Side-chain replacements in an antibody Fv modelled against a DUF6809 family protein

Target, a DUF6809 family protein from Eubacteriales: MQSILEERYMGNIGFDAGYSPKNSPFVKSAKRKLDSMEKLNAMLDDTGKELFDTYCDAQGDIEGITRYDTYTDALKFGILLMVEVFTSTYTVAGERGAAKE

Starting Fv: VH: EVQLVESGGGLVQPGGSLRLSCAASGFSRRLYIPSWVRQAPGKGPEWVANIDPKSDGTHYVDSVKGRFTISRDNAKNSLYLQMNSLRAEDTAVYYCARAVLELGFFLYWGQGTLVTVSS VL: DIQMTQSPSSLSASVGDRVTVTCRASEFINGDLNWYQQKPGKAPKVLIYAGDLLKSGVPSRFSGSGSGTDFTLTISSLQPEDFATYYCQQDYSNPPTFGQGTKLEIK

This is the structural model for those sequences.
Amino acid sequence: MQSILEERYMGNIGFDAGYSPKNSPFVKSAKRKLDSMEKLNAMLDDTGKELFDTYCDAQGDIEGITRYDTYTDALKFGILLMVEVFTSTYTVAGERGAAKE
Amino acid sequence: EVQLVESGGGLVQPGGSLRLSCAASGFSRRLYIPSWVRQAPGKGPEWVANIDPKSDGTHYVDSVKGRFTISRDNAKNSLYLQMNSLRAEDTAVYYCARAVLELGFFLYWGQGTLVTVSS
Amino acid sequence: DIQMTQSPSSLSASVGDRVTVTCRASEFINGDLNWYQQKPGKAPKVLIYAGDLLKSGVPSRFSGSGSGTDFTLTISSLQPEDFATYYCQQDYSNPPTFGQGTKLEIK
Repeated sequence: MQSILEERYMGNIGFDAGYSPKNSPFVKSAKRKLDSMEKLNAMLDDTGKELFDTYCDAQGDIEGITRYDTYTDALKFGILLMVEVFTSTYTVAGERGAAKE
Repeated sequence: EVQLVESGGGLVQPGGSLRLSCAASGFSRRLYIPSWVRQAPGKGPEWVANIDPKSDGTHYVDSVKGRFTISRDNAKNSLYLQMNSLRAEDTAVYYCARAVLELGFFLYWGQGTLVTVSS
Repeated sequence: DIQMTQSPSSLSASVGDRVTVTCRASEFINGDLNWYQQKPGKAPKVLIYAGDLLKSGVPSRFSGSGSGTDFTLTISSLQPEDFATYYCQQDYSNPPTFGQGTKLEIK
């Protein structure tokens, strides 16, 4: 069994490489979004379509900022957790029998 | 109604250049992937290029890399394909298309513009 | 690149017939397979996406099935407007690729 670093280097492990079943929640949600959006386009006048486009752009920007912030916050937490684990004077379970500091 | 209108096709000699334009109406730029798809006479469609609606990253089929450039102007709702160093095998009807971001199929297509590359 | 192979290349059928067209991918594409109809002088029009989902507005006589590498488009009772060329297309990996088509002709 190769190391996880070797598998990542070889391109065998990626964050977006997972299997997605045909009836996954993602695909069902994507279908609902598509169907609803086409209905809206049939109902809206030109002003409504422009407002909807503006709304979608703004929502996309918010999602991008949020995704980046969530990703970087989770990464920072993971790094800080490892720093605390490797610099701690005591074990988590209190395994020191001498009741020292 | 969604409309995509291509222009700029024509007859050109090998080694020549052509610029295709596509005017769009009626949609959010973020929901679809602007794309060019071509179809040679009697053949199936071939994806040529797209531009990521979020990052503006561009992607090309290998046979056109270094020769074709996809670009867009969001203020004009327009998509472009600059084609340089044209070859006979680039002869095709070129469609401006929009793929559904989450699902990957090409939902909206223009009428197509014919590009003929011959001596 | 993932090659898409359609069969048959052409097929003759009568109004009312049940018709089946197949598409095989050269490697695993999960269920990421789309079907298009194209009439002469027109752009392709999507019928089925994600292997078996019917696009809104497409008649229910069209259906898709399959997963992995082998996919089927079925027209349960052929109508005069169904005579066209049909293409499959995968969107599992870049570049997206199309089959060479199946031409459906009236008998």

The site is a mostly helical surface, with hydrophobic Phe26, Leu34, Met37 and Cys56 lying among basic Lys31 and Lys33 and acidic Glu38, Asp53, Asp57 and Asp61. The heavy chain (HC) meets the helices mainly through CDR-H1 and CDR-H3, while the light chain (LC) also reaches a loop containing Ser20 and Lys22. Binder residues are marked HC or LC and numbered sequentially along each chain; unmarked residues are the target's.

All structures and binding outcomes are computed predictions, not measurements. Each round modifies the best design so far, called the parent sequence, and is compared with it.

In round 1, the mutant with HC p.Leu31Phe, p.Glu102Gln and p.Leu103Ala and LC p.Asn30Thr looks like a large step backward in predicted binding. No reliable pose emerges. In the parent sequence, HC Leu31 rests against Met37 and Cys56, HC Glu102 pairs with Lys33, HC Leu103 covers Ala30, and LC Asn30 hydrogen-bonds to the Ser20 backbone. Crowding, lost charge or lost packing could each contribute.

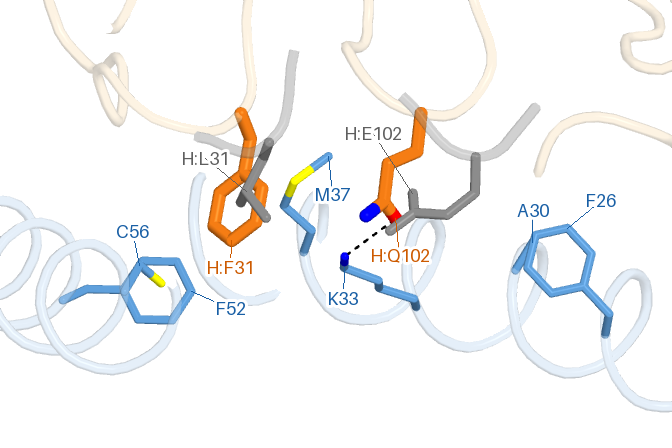
HC p.Leu31Phe and p.Glu102Gln near Phe26, Lys33, Met37 and Cys56, with old side chains gray, new ones orange and target residues blue. Here and below, any dashes link polar atoms that lie close in one sampled model; only those that persist from model to model count as bonds in the text.

In round 2, HC p.Ser28Pro and p.Arg30Ser render the binder stickier toward the target in the model. HC Pro28 gives up serine's hydrogen bond to Asp53 and sets its nonpolar ring against Met37, Phe52 and Cys56. HC Ser30 loses arginine's salt bridge to Asp61 but hydrogen-bonds to the backbone of Cys56 and Asp57. HC Gly26 gains a backbone hydrogen bond to Asn41, and HC Lys54 escapes the like charge of Arg67 and pairs with Asp57. The loop probably sits more snugly, though neither replacement is tested alone. This variant becomes the parent sequence.

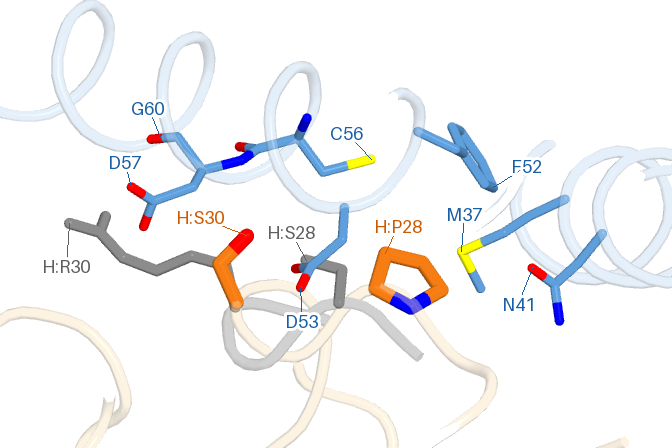
HC p.Ser28Pro and p.Arg30Ser with Met37, Phe52, Asp53, Cys56 and Asp57.

In round 3, a variant with HC p.Phe27His and p.Val100Tyr and LC p.Asp32Glu and p.Leu53Tyr is set against the parent sequence, and its predicted binding is indistinguishable. HC Tyr100 packs and hydrogen-bonds at Ala30 and Leu34, and LC Tyr53 extends beyond Lys31 to Lys22, Val27 and Lys28. HC Glu102, however, loses packing against Ala30 and Lys33, which may offset these gains.

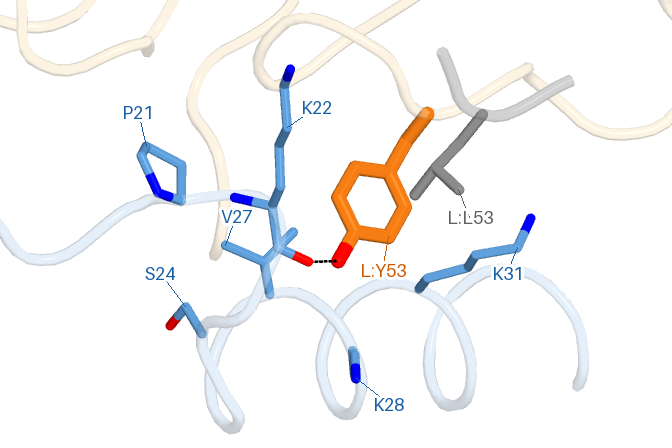
LC p.Leu53Tyr with Lys22, Val27, Lys28 and Lys31.

Round 4 introduces HC p.Glu102Asp and p.Gly104Lys, and computed binding is essentially unchanged. The shorter HC Asp102 sheds the packing against Phe26, Ala30 and Lys33 but keeps the Lys33 salt bridge, suggesting that charge matters more than length here. HC Lys104 finds no lasting partner.

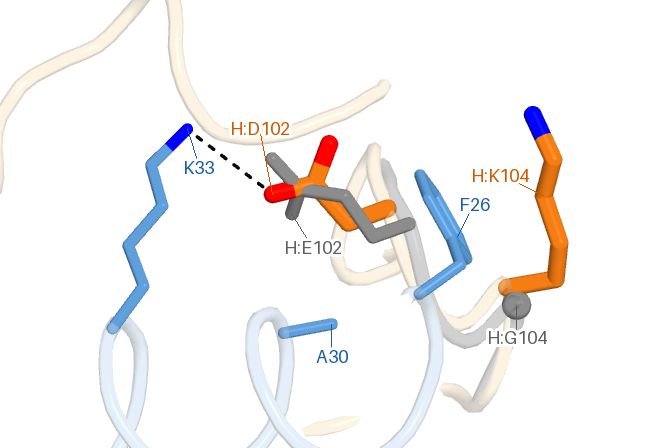
HC p.Glu102Asp and p.Gly104Lys, shown with Phe26, Ala30 and Lys33.

Carrying HC p.Leu31Phe, p.Leu103Asn and p.Tyr108Asn and LC p.Leu54Ile, the round 5 binder is severely impaired in predicted binding. The model again yields no dependable pose. As in round 1, an aromatic ring replaces HC Leu31 beside Met37 and Cys56, and the leucine covering Ala30 is removed. Either could disrupt the nonpolar fit. HC Tyr108 and LC Leu54 only graze the target in the parent sequence and seem less likely causes.

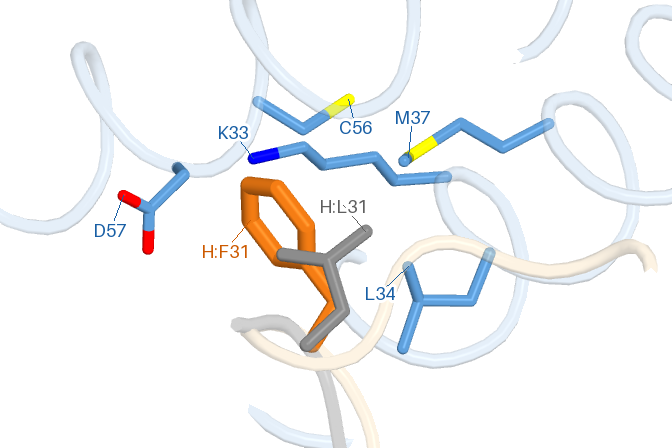
HC p.Leu31Phe among Lys33, Leu34, Met37, Cys56 and Asp57.

In round 6, the mutant with HC p.Ser30Trp, p.Leu107His and p.Tyr108Met and LC p.Leu54Phe looks like a step backward in the prediction. HC Trp30 lies against Asp57 and Gly60, much as the original arginine does, and forfeits serine's hydrogen bonds to the target backbone. New hydrogen bonds from HC His107 to Glu38 and from the LC Phe54 backbone to Lys31 apparently do not compensate. A small polar residue seems better suited to HC position 30.

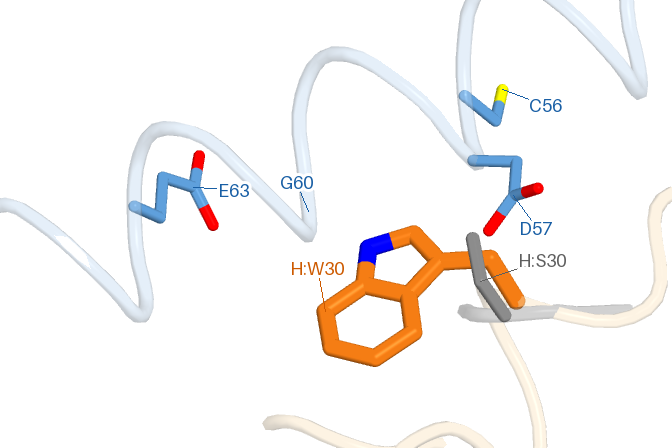
HC p.Ser30Trp beside Cys56, Asp57 and Gly60.

In round 7, HC p.Phe27Val and p.Lys54Trp with LC p.Asp32Met and p.Ser56Asn make the modelled binder less sticky toward the target. HC Lys54 forms salt bridges with Asp57 and Asp61, whereas the neutral tryptophan makes no stable contact. HC Pro28 and HC Tyr32 also lose their packing on Met37. Removing a positive charge from an acidic patch is a plausible cause, since the other replaced residues have little or no contact.

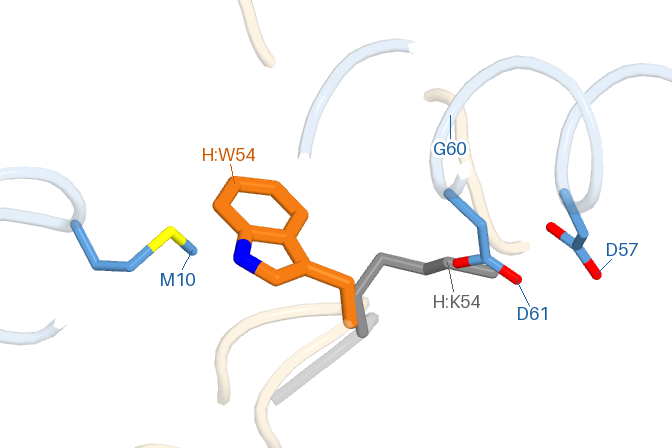
HC p.Lys54Trp, shown with Asp57, Gly60 and Asp61.

In round 8, the HC p.Arg29Gln and p.Gly57Ile variant is compared with the parent sequence, and computed binding is equivalent. HC Gln29 loses the salt bridge to Asp53 but retains the backbone hydrogen bond, so this charge appears dispensable. HC Ile57 does not engage the target.

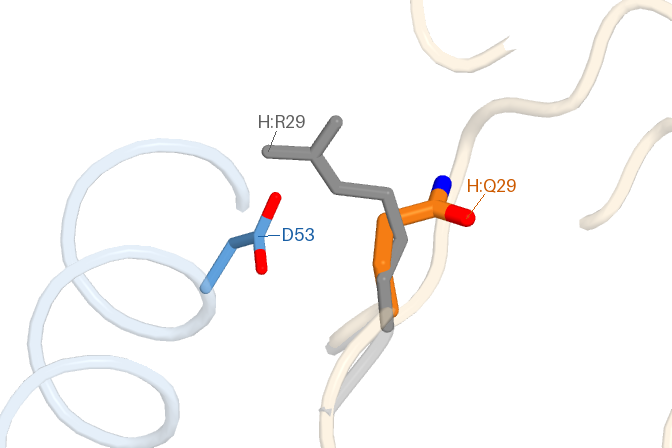
HC p.Arg29Gln beside Asp53.

Round 9 combines HC p.Ser55Thr and p.Gly57Ile, and predicted binding stays level. Neither CDR-H2 position holds a contact before or after, which probably explains why extra bulk is tolerated.

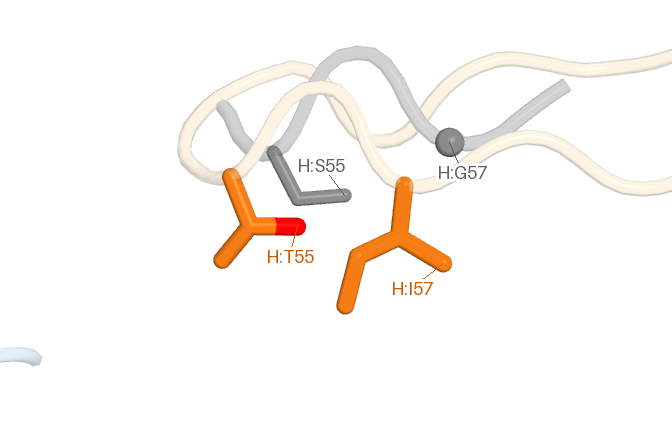
HC p.Gly57Ile and p.Ser55Thr, with no target residue near enough to draw.

Carrying HC p.Ser55Thr and LC p.Asn94Ile, the round 10 binder is unchanged in expected binding. The CDR-L3 position, like the CDR-H2 one, stays clear of the target with either side chain.

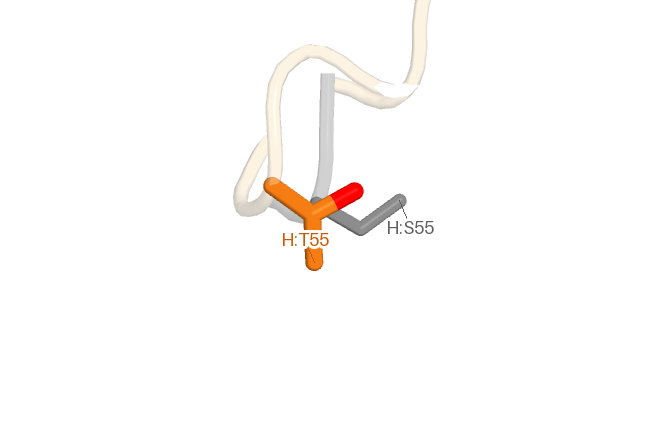
HC p.Ser55Thr, with no target residue within drawing distance.

In round 11, the mutant with HC p.Tyr32Phe, p.Pro53Tyr, p.Gly57Ile and p.Glu102Asp looks like an improvement in predicted binding. HC Phe32 keeps tyrosine's packing on Met37, and HC Asp102 retains the Phe26 contact and the Lys33 salt bridge. HC Tyr53 and HC Ile57 newly brush Asp57 and Met10, while packing is lost between HC Leu31 and Met37 and between HC Lys54 and Asp61. These contacts do not readily explain the gain. The replacements at HC 57 and 102 also occur in earlier neutral variants, hinting at the other two or at the combination. All four enter the parent sequence.

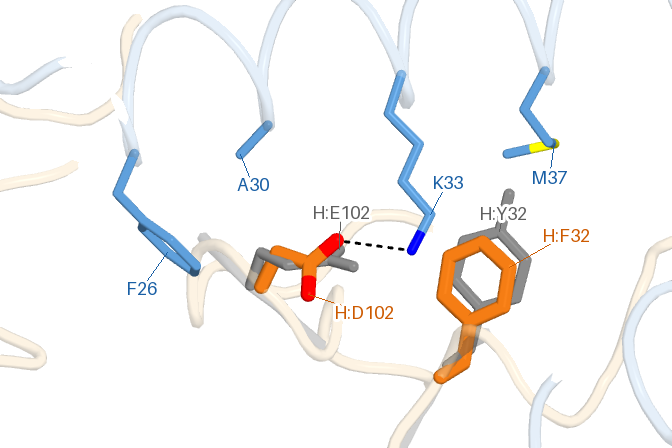
HC p.Glu102Asp and p.Tyr32Phe with Phe26, Ala30, Lys33 and Met37.

In round 12, HC p.Arg29Gln and p.Leu101Ile leave the modelled binder no more or less sticky. As in round 8, the backbone hydrogen bond to Asp53 survives and the salt bridge goes without apparent cost. HC position 101 has no persistent contact either way.

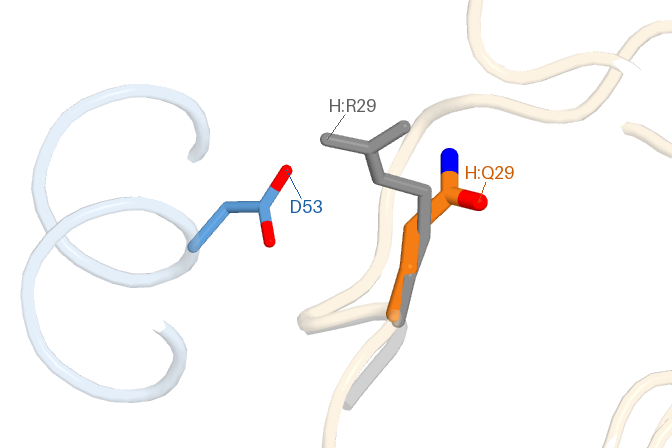
HC p.Arg29Gln next to Asp53.

In round 13, the HC p.Leu107Gly and LC p.Ala50Gln variant is set against the parent sequence, and predicted binding is comparable. Glycine removes only a glancing contact with Leu34 and Glu38, while the longer LC Gln50 packs against Val27. HC Val100 also settles on Leu34 and HC Tyr108 hydrogen-bonds to Glu38, with no net benefit.

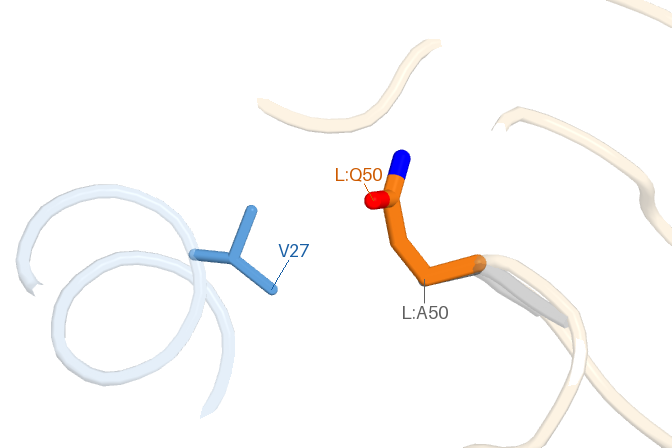
LC p.Ala50Gln with Val27.

Round 14 introduces LC p.Leu53Trp and p.Ser56Tyr, and computed binding holds steady. LC Trp53 spreads from Lys31 across Val27 and Lys28 and hydrogen-bonds to Asn23, while LC Tyr56 reaches Lys39. Together with round 3, this suggests that CDR-L2 has room for aromatic rings but gains little from them.

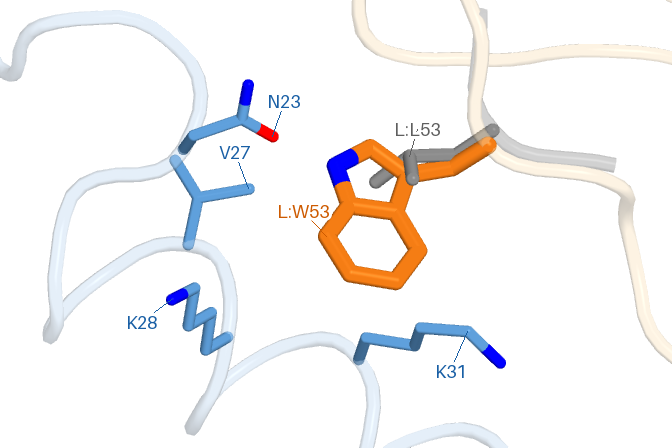
LC p.Leu53Trp with Asn23, Val27, Lys28 and Lys31.

Carrying HC p.Leu103Phe and LC p.Gly31Gln, the round 15 binder is about equal to the parent sequence in predicted binding. HC Phe103 still covers Ala30 and adds Lys31, so a larger hydrophobic group fits here. LC Gln31 gains packing against Pro21, while the LC Gly66 backbone loses its hydrogen bond to Lys22.

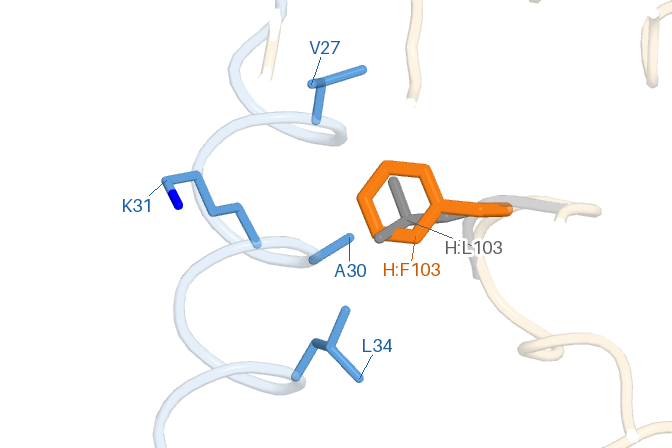
HC p.Leu103Phe among Val27, Ala30, Lys31 and Leu34.

In round 16, the mutant with HC p.Asp102Thr and p.Leu103Ile and LC p.Asp32Arg and p.Asp52Tyr looks like a large step backward in modelled binding. The pose shifts and both replaced CDR-H3 residues disengage, giving up the Lys33 salt bridge and the packing on Phe26 and Ala30. LC Tyr52 meets Pro21 and LC Arg32 finds no partner, while hydrogen bonds to Cys56 and Lys22 are lost elsewhere. Removing three acidic residues and adding an arginine may suit this lysine-rich surface poorly. Isoleucine's branching may also matter, since hydrophobicity alone does not preserve the Ala30 contact.

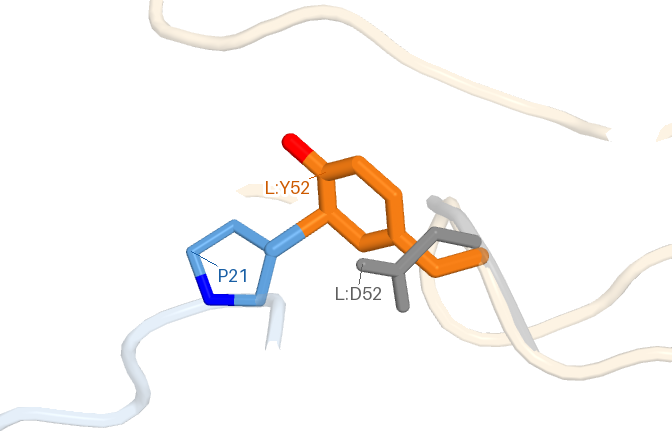
LC p.Asp52Tyr with Pro21, the old binder superimposed on the new pose.

The best design overall is the round 11 sequence, carrying HC p.Ser28Pro, p.Arg30Ser, p.Tyr32Phe, p.Pro53Tyr, p.Gly57Ile and p.Glu102Asp with an unaltered LC. Its interface is confidently modelled, and its predicted binding is far better than that of the starting Fv.

Final Fv: VH: EVQLVESGGGLVQPGGSLRLSCAASGFPRSLFIPSWVRQAPGKGPEWVANIDYKSDITHYVDSVKGRFTISRDNAKNSLYLQMNSLRAEDTAVYYCARAVLDLGFFLYWGQGTLVTVSS VL: DIQMTQSPSSLSASVGDRVTVTCRASEFINGDLNWYQQKPGKAPKVLIYAGDLLKSGVPSRFSGSGSGTDFTLTISSLQPEDFATYYCQQDYSNPPTFGQGTKLEIK

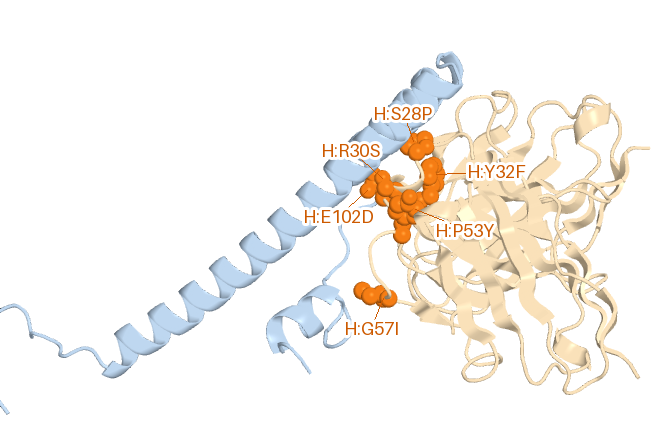
The final complex, with the target pale blue, the binder pale orange and side chains differing from the start as orange spheres.

Against this target, the predictions favor nonpolar packing on the Met37, Phe52 and Cys56 patch, supplied by HC Pro28, HC Leu31 and HC Phe32, with a small hydrogen-bonding side chain at HC 30. They favor a positive charge at HC 54 facing Asp57 and Asp61, an acidic residue at HC 102 facing Lys33, and leucine or phenylalanine at HC 103 over Ala30. HC Phe105 on Leu34 and LC Lys55 on Glu38 complete the modelled interface but are never varied. The HC Arg29 charge appears optional, and extra bulk in CDR-L2 brings no predicted gain. The replacements to avoid, each seen only in combination with others, are phenylalanine at HC 31, tryptophan at HC 30 or 54, a neutral residue at HC 102, and alanine, asparagine or isoleucine at HC 103.